Mutations in a nanobody designed against eIF1

The target is eukaryotic translation initiation factor eIF1 from Anaeramoeba flamelloides.

Target sequence: MTDIQNLETYDPFEDVDQDTETKKTKTSVFQPIHLRVKTRRGKKKITTIENLSSEFDLKMMLKEMRKKFCCNGSIVNDERLGEVIQLSGDQREPVAEFLIQEEITTKRGIKIHGN

Starting nanobody, numbered sequentially along the chain: QVQLQESGGGLVQAGGSLRLSCAASERTDLIRATGWFRQAPGREREFLAQIRLLVPGPYYAESVKDRTTISRDNAKNTVYLEMNNLNADDTGIYFCAARALLGPDSHEWVTYWGQGTQVTVSS

The predicted pose of the binder on its target:
């Protein structure tokens, strides 16, 4: 019933991550994901996540971030930037960690902008 | 603890197809990827395919990618493996594995395994 034996400490999925996906992407120069903070009316801060590829399921990504950070959020369409995820508060550091842990991008693929 | 149960194994004719299911239960909200592996007698376990929650597109081992499909039904917490044009070399125990967070706040991965399901390809 309970089976601690089905648990392993090493990560067999790590060994299967290969360069096939990254090498097959012919995208010329993949621009970094930008994390910014804006101050809205009432002095509330909002974090924006920009330049997410259209291949990602942004609704699912937002759902997981809202749960993990216990924050509100939405997806807005920007004429210039396309779809942008907005989160309540200054979530720049938690978002960066999330994107790396979920293997959405690497540290080099993220640009965190200052206040 | 995440629990995984494979099903759909059995005897299959050469040239035929298999469709395996991996049903997940308990703490499925921690799962970030599900994959299929197999082990032929006397050989090491080999990776076949994985599907990740937040990363688009399944990933397949080169040796099987032309005849293999992995898919997920989120409503049923079930991941499927479909493989066509089977041959004797496909005989083995097929395992489902889930890569999960240790806890909601963890940065560490934990892997859970199913018990495996036997697939035997006959000529």
């Amino acid at each position: 019933m309970t089976d601690i034996q089905n648990l392993e400490t090493y990560d067999p999925f790590e060994d299967v991550d290969q360069d096939t996906e990254t090498k097959k992407t012919k995208t010329s120069v993949f621009q970094p994901i930008h994390l910014r903070v804006k101050t809205r009316r009432g002095k509330k801060k909002i974090t924006t996540i920009e330049n997410l590829s259209s291949e990602f399921d942004l609704k699912m990504m937002l759902k997981e971030m809202r749960k993990k950070f216990c924050c509100n959020g939405s997806i807005v369409n920007d004429e210039r930037l396309g779809e942008v995820i907005q989160l309540s508060g200054d979530q720049r550091e938690p978002v960066a960690e999330f994107l790396i842990q979920e293997e959405i991008t690497t540290k080099r693929g993220i640009k965190i902008h200052g206040n | 603890q995440v629990q995984l149960q494979e099903s759909g194994g059995g005897l299959v004719q050469a040239g035929g197809s298999l469709r395996l299911s991996c049903a997940a239960s308990e703490r499925t909200d921690l799962i970030r990827a599900t994959g299929w592996f197999r082990q032929a007698p006397g050989r090491e376990r080999e990776f076949l395919a994985q599907i990740r929650l937040l990363v688009p597109g399944p990933y397949y081992a080169e040796s099987v990618k032309d005849r293999t499909t992995i898919s997920r039904d989120n409503a049923k917490n079930t991941v499927y493996l479909e493989m066509n044009n089977l041959n004797a070399d496909d005989t083995g125990i097929y395992f489902c594995a889930a890569r999960a967070l240790l806890g909601p706040d963890s940065h560490e991965w934990v892997t859970y395994w199913g018990q495996g399901t036997q697939v035997t390809v006959s000529s």

All structures and outcomes are computed predictions of the interface, and none has been tested experimentally.

The first variant combines Arg52→Asn, Ala98→Tyr and Thr111→Leu. In the starting binder, Arg52 forms salt bridges with the target's Glu21 and Glu103, Ala98 grazes its Phe13, and Thr111 rests on its Pro12 while bonding backbone to backbone with its Glu8. Predicted affinity falls sharply. No reliable complex emerges, so lost charge pairing and crowding near the target's Phe13 are only possible causes.

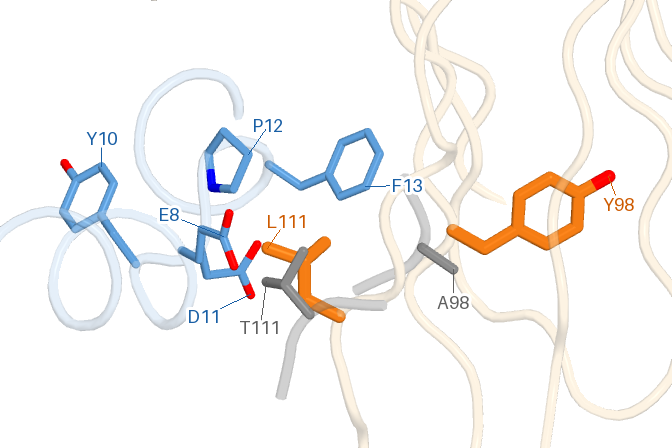
Thr111→Leu and Ala98→Tyr near the target's Glu8, Pro12 and Phe13, with old side chains gray, new ones orange and target residues blue. Throughout, dashed lines are the polar contacts of just the one model drawn; the text goes by what most predictions agree on, which may be fewer bonds.

Again from the starting design, Arg32→Ser replaces a CDR1 residue paired with the target's Glu64 and Glu102, and Leu53→Tyr replaces a CDR2 residue lying against its Met60 and Glu64. The result is a large predicted loss, with no dependable placement of the binder. Serine cannot supply the charge, and tyrosine may be too bulky.

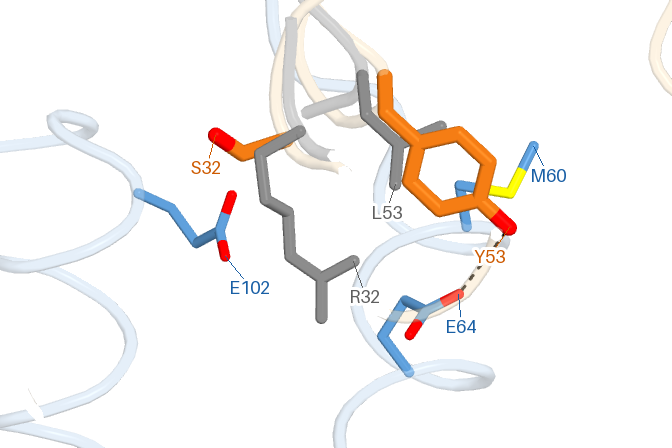
Leu53→Tyr and Arg32→Ser beside the target's Met60, Glu64 and Glu102.

Leu54→Ile and Ala97→Gly come next. Leu54 nestles among the target's Met60, Glu64, Phe98, Glu102 and Ile104, while Ala97 touches its Phe13. This variant is expected to be a much weaker binder, and its position is uncertain. Isoleucine branches closer to the backbone and may fit poorly, while glycine removes a small nonpolar contact.

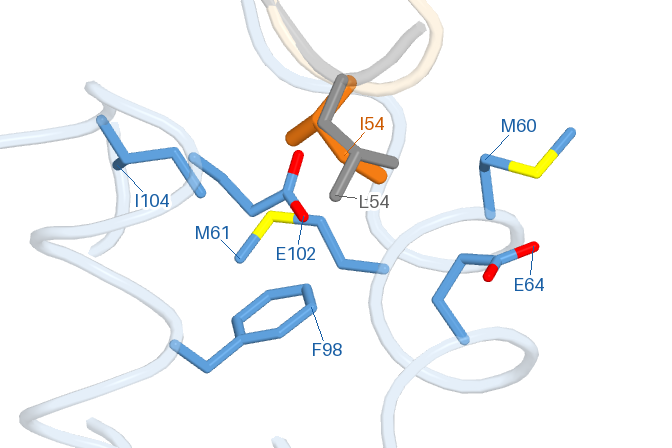
Leu54→Ile among the target's Met60, Phe98 and Ile104.

Ala33→Asn alters a residue that only brushes the target's Phe13, and Pro104→Arg alters one whose backbone hydrogen-bonds to its Lys68. Predicted affinity is essentially unchanged, and the starting design is retained. Asn33 meets the target's Phe13 more fully, and Arg104 keeps the backbone bond but brings a like charge near its Lys67, so small effects may cancel.

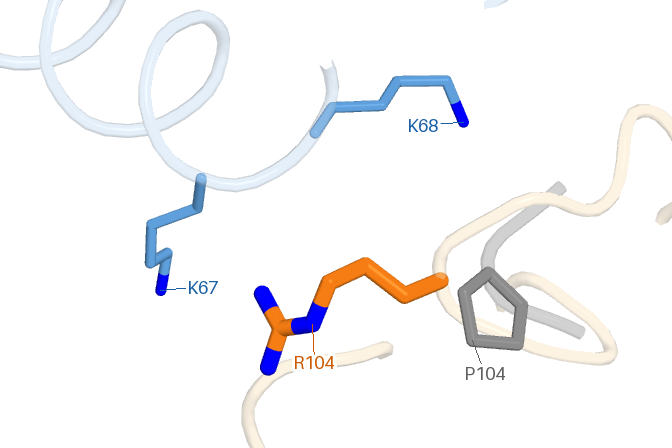
Pro104→Arg near the target's Lys67 and Lys68.

The next variant carries Arg32→Leu, Leu53→Tyr and Ser106→Gln. It changes the same partners of the target's Met60, Glu64 and Glu102 as before, plus a CDR3 serine whose backbone bonds to its Gln101. Predicted affinity drops steeply, and no convincing complex forms. Both variants lacking Arg32 also contain Tyr53, so these effects cannot be separated.

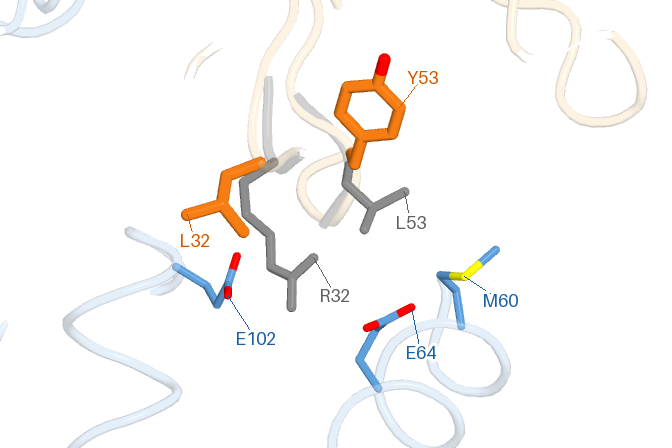
Arg32→Leu and Leu53→Tyr, laid onto the earlier design's pose, with the target's Met60, Glu64 and Glu102.

Val55→Ile and His107→Tyr modify residues that respectively touch the target's Glu103 and hydrogen-bond to its Gln101. The pair yields a predicted gain and becomes the best design so far. Ile55 shifts to the target's Ile104, while Tyr107 gives up the hydrogen bonds and lies across its Lys68, Glu97, Phe98 and Gln101. Broader coverage of this helical surface plausibly helps.

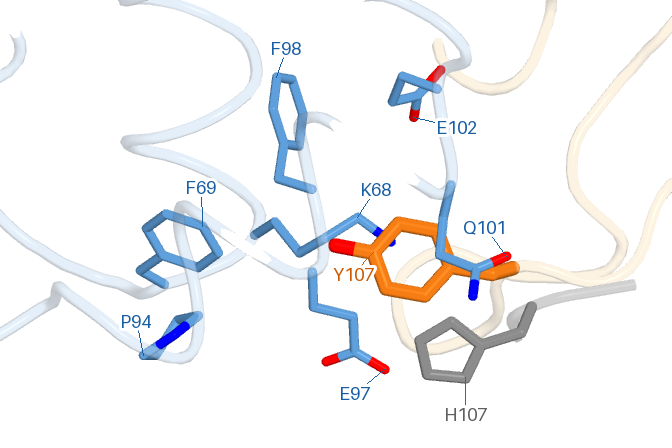
His107→Tyr beside the target's Lys68, Glu97, Phe98 and Gln101.

On this new background, Ile55→His and Tyr107→His replace the residues making those contacts, and Thr111→Pro replaces a neighbour of the target's Pro12. A weaker binder is expected. His55 bonds to the backbone of the target's Glu102, His107 retreats to its Gln101, and Pro111 touches its Tyr10 and Asp11. Reduced packing or a constrained CDR3 backbone could be responsible.

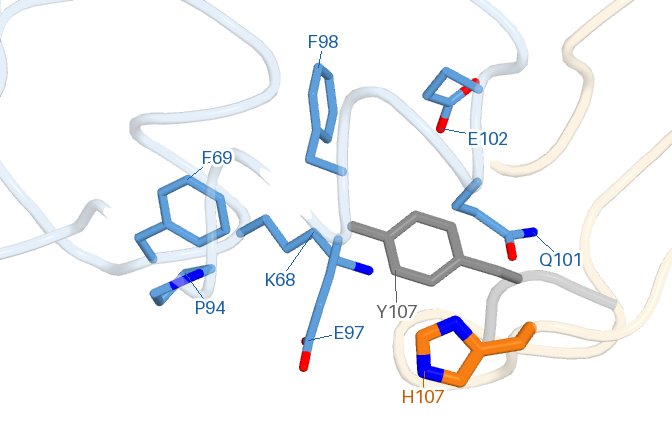
Tyr107→His near the target's Lys68, Phe98 and Gln101.

Ile55→Val shortens the side chain against the target's Ile104, while Leu101→Lys puts a charge at a position that skims its Lys68 and Glu102. Predicted affinity falls. Val55 keeps its contact, and Lys101 pairs with the target's Glu102 but approaches its Lys68. The binder's Pro104 and Ser106 lose their backbone bonds to that lysine, suggesting that CDR3 sits less well in this combination.

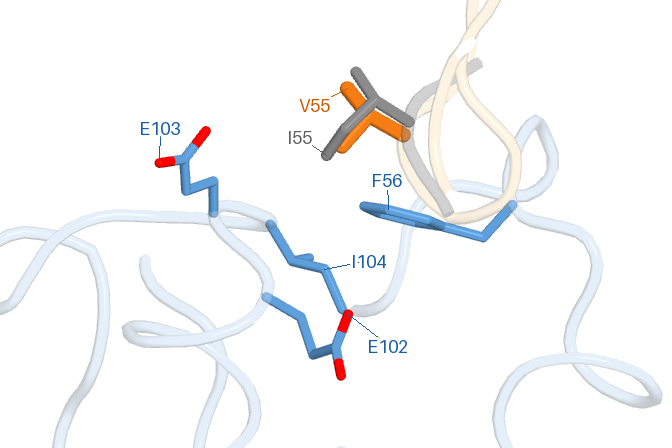
Ile55→Val near the target's Glu103 and Ile104.

Leu54→Ile is then combined with Leu101→Ile and Ser106→Ala. Leu54 contacts the target's Met60, Phe98, Glu102 and Ile104, Leu101 lightly touches its Lys68 and Glu102, and the Ser106 backbone bonds to its Lys68. The predicted loss is large, and the binder cannot be placed reliably. A second such result casts suspicion on Ile54, although it never appears alone.

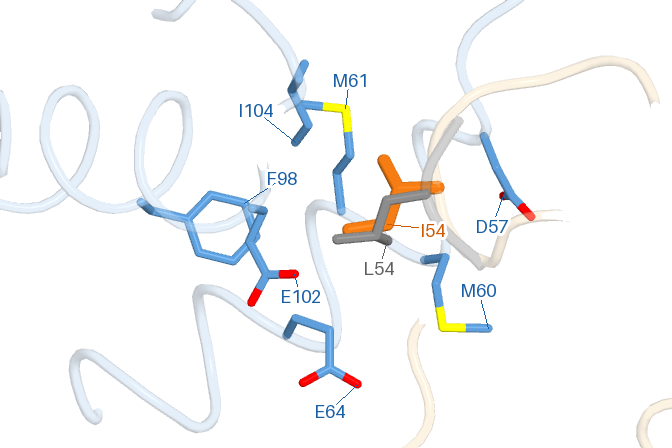
Leu54→Ile surrounded by the target's Met60, Phe98, Glu102 and Ile104.

Another variant introduces Ile55→Ser, Pro56→Val and Tyr107→His. Ile55 touches the target's Ile104, Pro56 its Glu55 and Phe56, and Tyr107 the surface around its Phe98. Predicted affinity rises, making this the best design so far. Ser55 makes little contact and His107 touches only the target's Gln101, but Val56 and Leu54 now form backbone hydrogen bonds with its Glu55 and Asp57, respectively. Unlike proline, valine has an amide hydrogen and a less restricted backbone, which may let CDR2 align with this target loop.

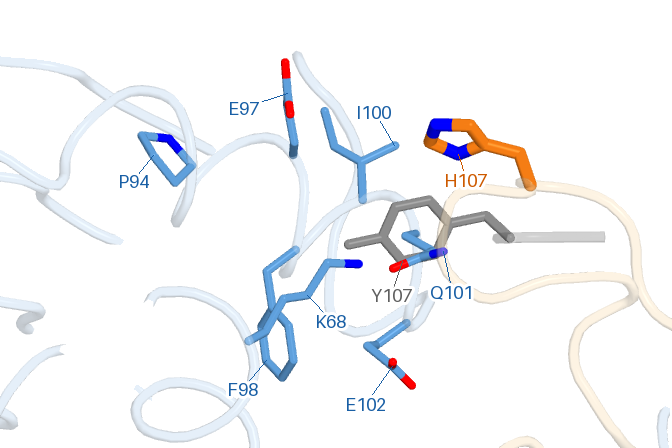
Tyr107→His near the target's Phe98, Ile100 and Gln101.

From there, Ser55→Val changes a residue loosely adjoining the target's Glu55 to Asp57, while Leu101→Lys and His107→Tyr change neighbours of its Gln101. This variant is expected to be a stronger binder and is carried forward. Val55 rests against the target's Phe56, Tyr107 covers its Ile100 and Gln101, and Lys101 forms a salt bridge with its Glu102, though still near its Lys68. The sequence differs from the earlier, lower-ranked Lys101 variant only in having valine for proline at position 56, which isolates a predicted benefit of Val56 in this setting.

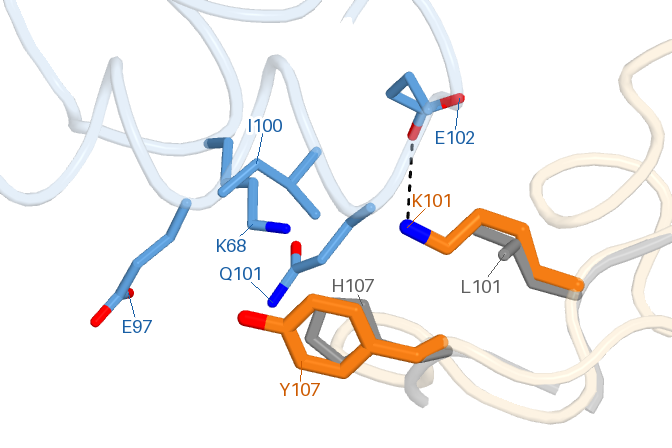
Leu101→Lys and His107→Tyr with the target's Lys68, Ile100, Gln101 and Glu102.

Tyr59→Asn, Asp105→Glu and Thr111→Ile follow. Tyr59 leans on the target's Val16, Asp105 binds its Lys68 and Gln101, and Thr111 touches its Pro12 and Phe13. No appreciable change is predicted, and the mutations are not kept. Glu105 preserves the aspartate's interactions, Asn59 largely withdraws, and Ile111 additionally reaches the target's Gln5 and Leu7. These additions may offset the withdrawal, or the target's N-terminal tail may contribute little.

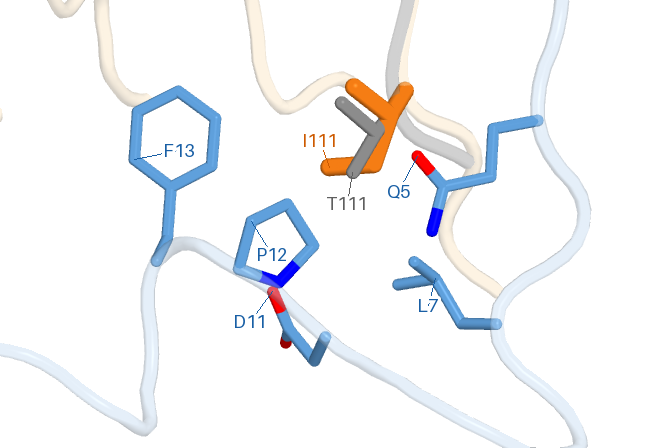
Thr111→Ile near the target's Gln5, Leu7, Pro12 and Phe13.

Thr111→Ile is also tried with Leu54→Phe and Trp109→Tyr. Thr111 adjoins the target's Pro12 and Phe13, Leu54 lies against its Met60, Met61 and Glu102, and Trp109 contacts its Glu102 and Glu103. Predicted affinity holds level, leaving the best design so far in place. Phe54 keeps the backbone bond to the target's Asp57 and extends to its Phe98 and Ile104, Tyr109 bonds to its Gln101 backbone, and Ile111 again reaches the tail. The site around position 54 apparently has room for an aromatic ring.

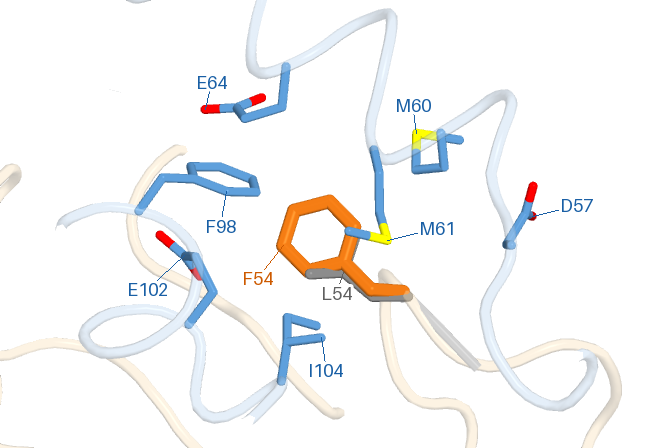
Leu54→Phe among the target's Met60, Met61, Phe98 and Ile104.

Leu53→Ile and Ala97→Asn alter contacts with the target's Met60 and Glu64 and with its Phe13, respectively. A large predicted loss follows. Ile53 only grazes the target's Asp57 and Met60, and Asn97 has no stable partner. The binder's Ala33 and Arg99 also leave the target's Phe13, and Thr111 leaves its Pro12, suggesting that both hydrophobic patches are disturbed.

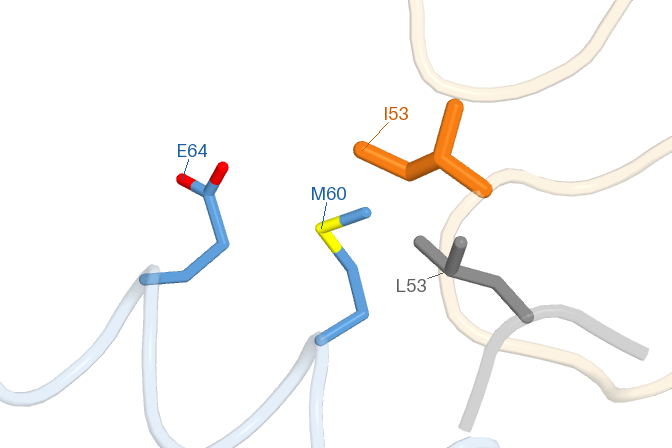
Leu53→Ile beside the target's Met60 and Glu64.

Thr34→Asn, Leu54→Pro and Asp105→Asn affect a marginal contact with the target's Phe13, the residue bonded to its Asp57 backbone, and a salt bridge to its Lys68. The variant is expected to be a far weaker binder, with no trustworthy arrangement of the complex. Proline could disrupt the backbone pairing and nonpolar packing, while Asn105 loses the negative charge.

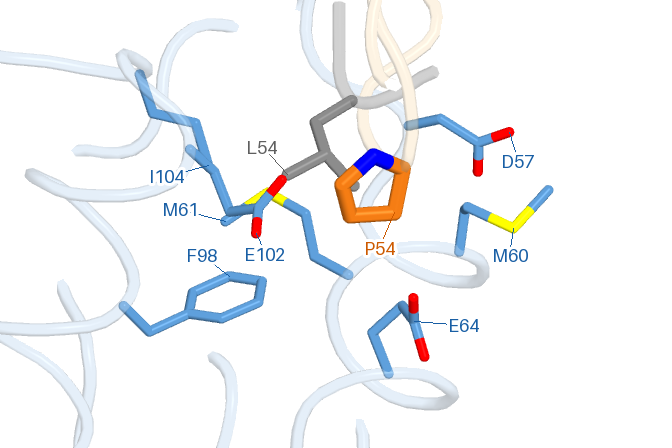
Leu54→Pro near the target's Asp57, Met60 and Met61.

Ala33→Arg and Thr111→Gln change residues at the target's Pro12 and Phe13 patch, and Leu53→Val shortens the side chain facing its Met60 and Glu64. Predicted affinity declines. Arg33 gains salt bridges with the target's Asp17 and Glu103, and Gln111 touches its Asp11 and Pro12, but Val53 scarcely reaches its partners and Val56 leaves the target's Phe56. The added charge pairs seem not to compensate for looser CDR2 packing.

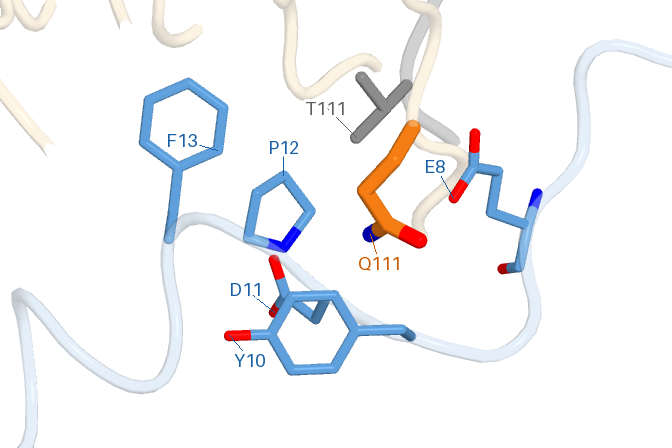
Thr111→Gln near the target's Asp11, Pro12 and Phe13.

The best design overall carries Pro56→Val, Leu101→Lys and His107→Tyr, with position 55 back at its original valine. It has a confidently modelled interface and is expected to be a much stronger binder than the starting design.

Final sequence: QVQLQESGGGLVQAGGSLRLSCAASERTDLIRATGWFRQAPGREREFLAQIRLLVVGPYYAESVKDRTTISRDNAKNTVYLEMNNLNADDTGIYFCAARAKLGPDSYEWVTYWGQGTQVTVSS

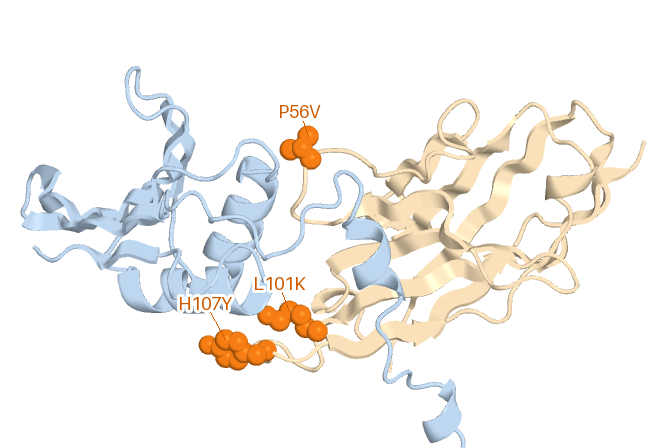
The final complex, with the target pale blue, the binder pale orange and side chains that differ from the start shown as orange spheres.

The predictions favor a binder that covers two hydrophobic patches. The target's Pro12 and Phe13 are met by the binder's Phe37, Trp113, Thr111 and a small Ala97. The patch around the target's Met60 suits leucine at binder position 53 and leucine or phenylalanine at 54. Beside it, valine at 56 appears to let CDR2 pair backbones with the target's Glu55 and Asp57, while Tyr107 covers its Ile100 and Gln101.

Around these patches, the predictions favor complementary charges: the binder's Arg32, Arg52, Arg99 and Lys101 face the target's acidic residues, and an acid at binder position 105 faces its Lys68. They argue against proline at binder positions 54 and 56. More tentatively, since these mutations never appear alone, they disfavor isoleucine at 53 or 54, valine or tyrosine at 53, replacement of Ala97, and removal of Arg32 or Arg52. Extra contact with the target's N-terminal tail brings no evident predicted gain.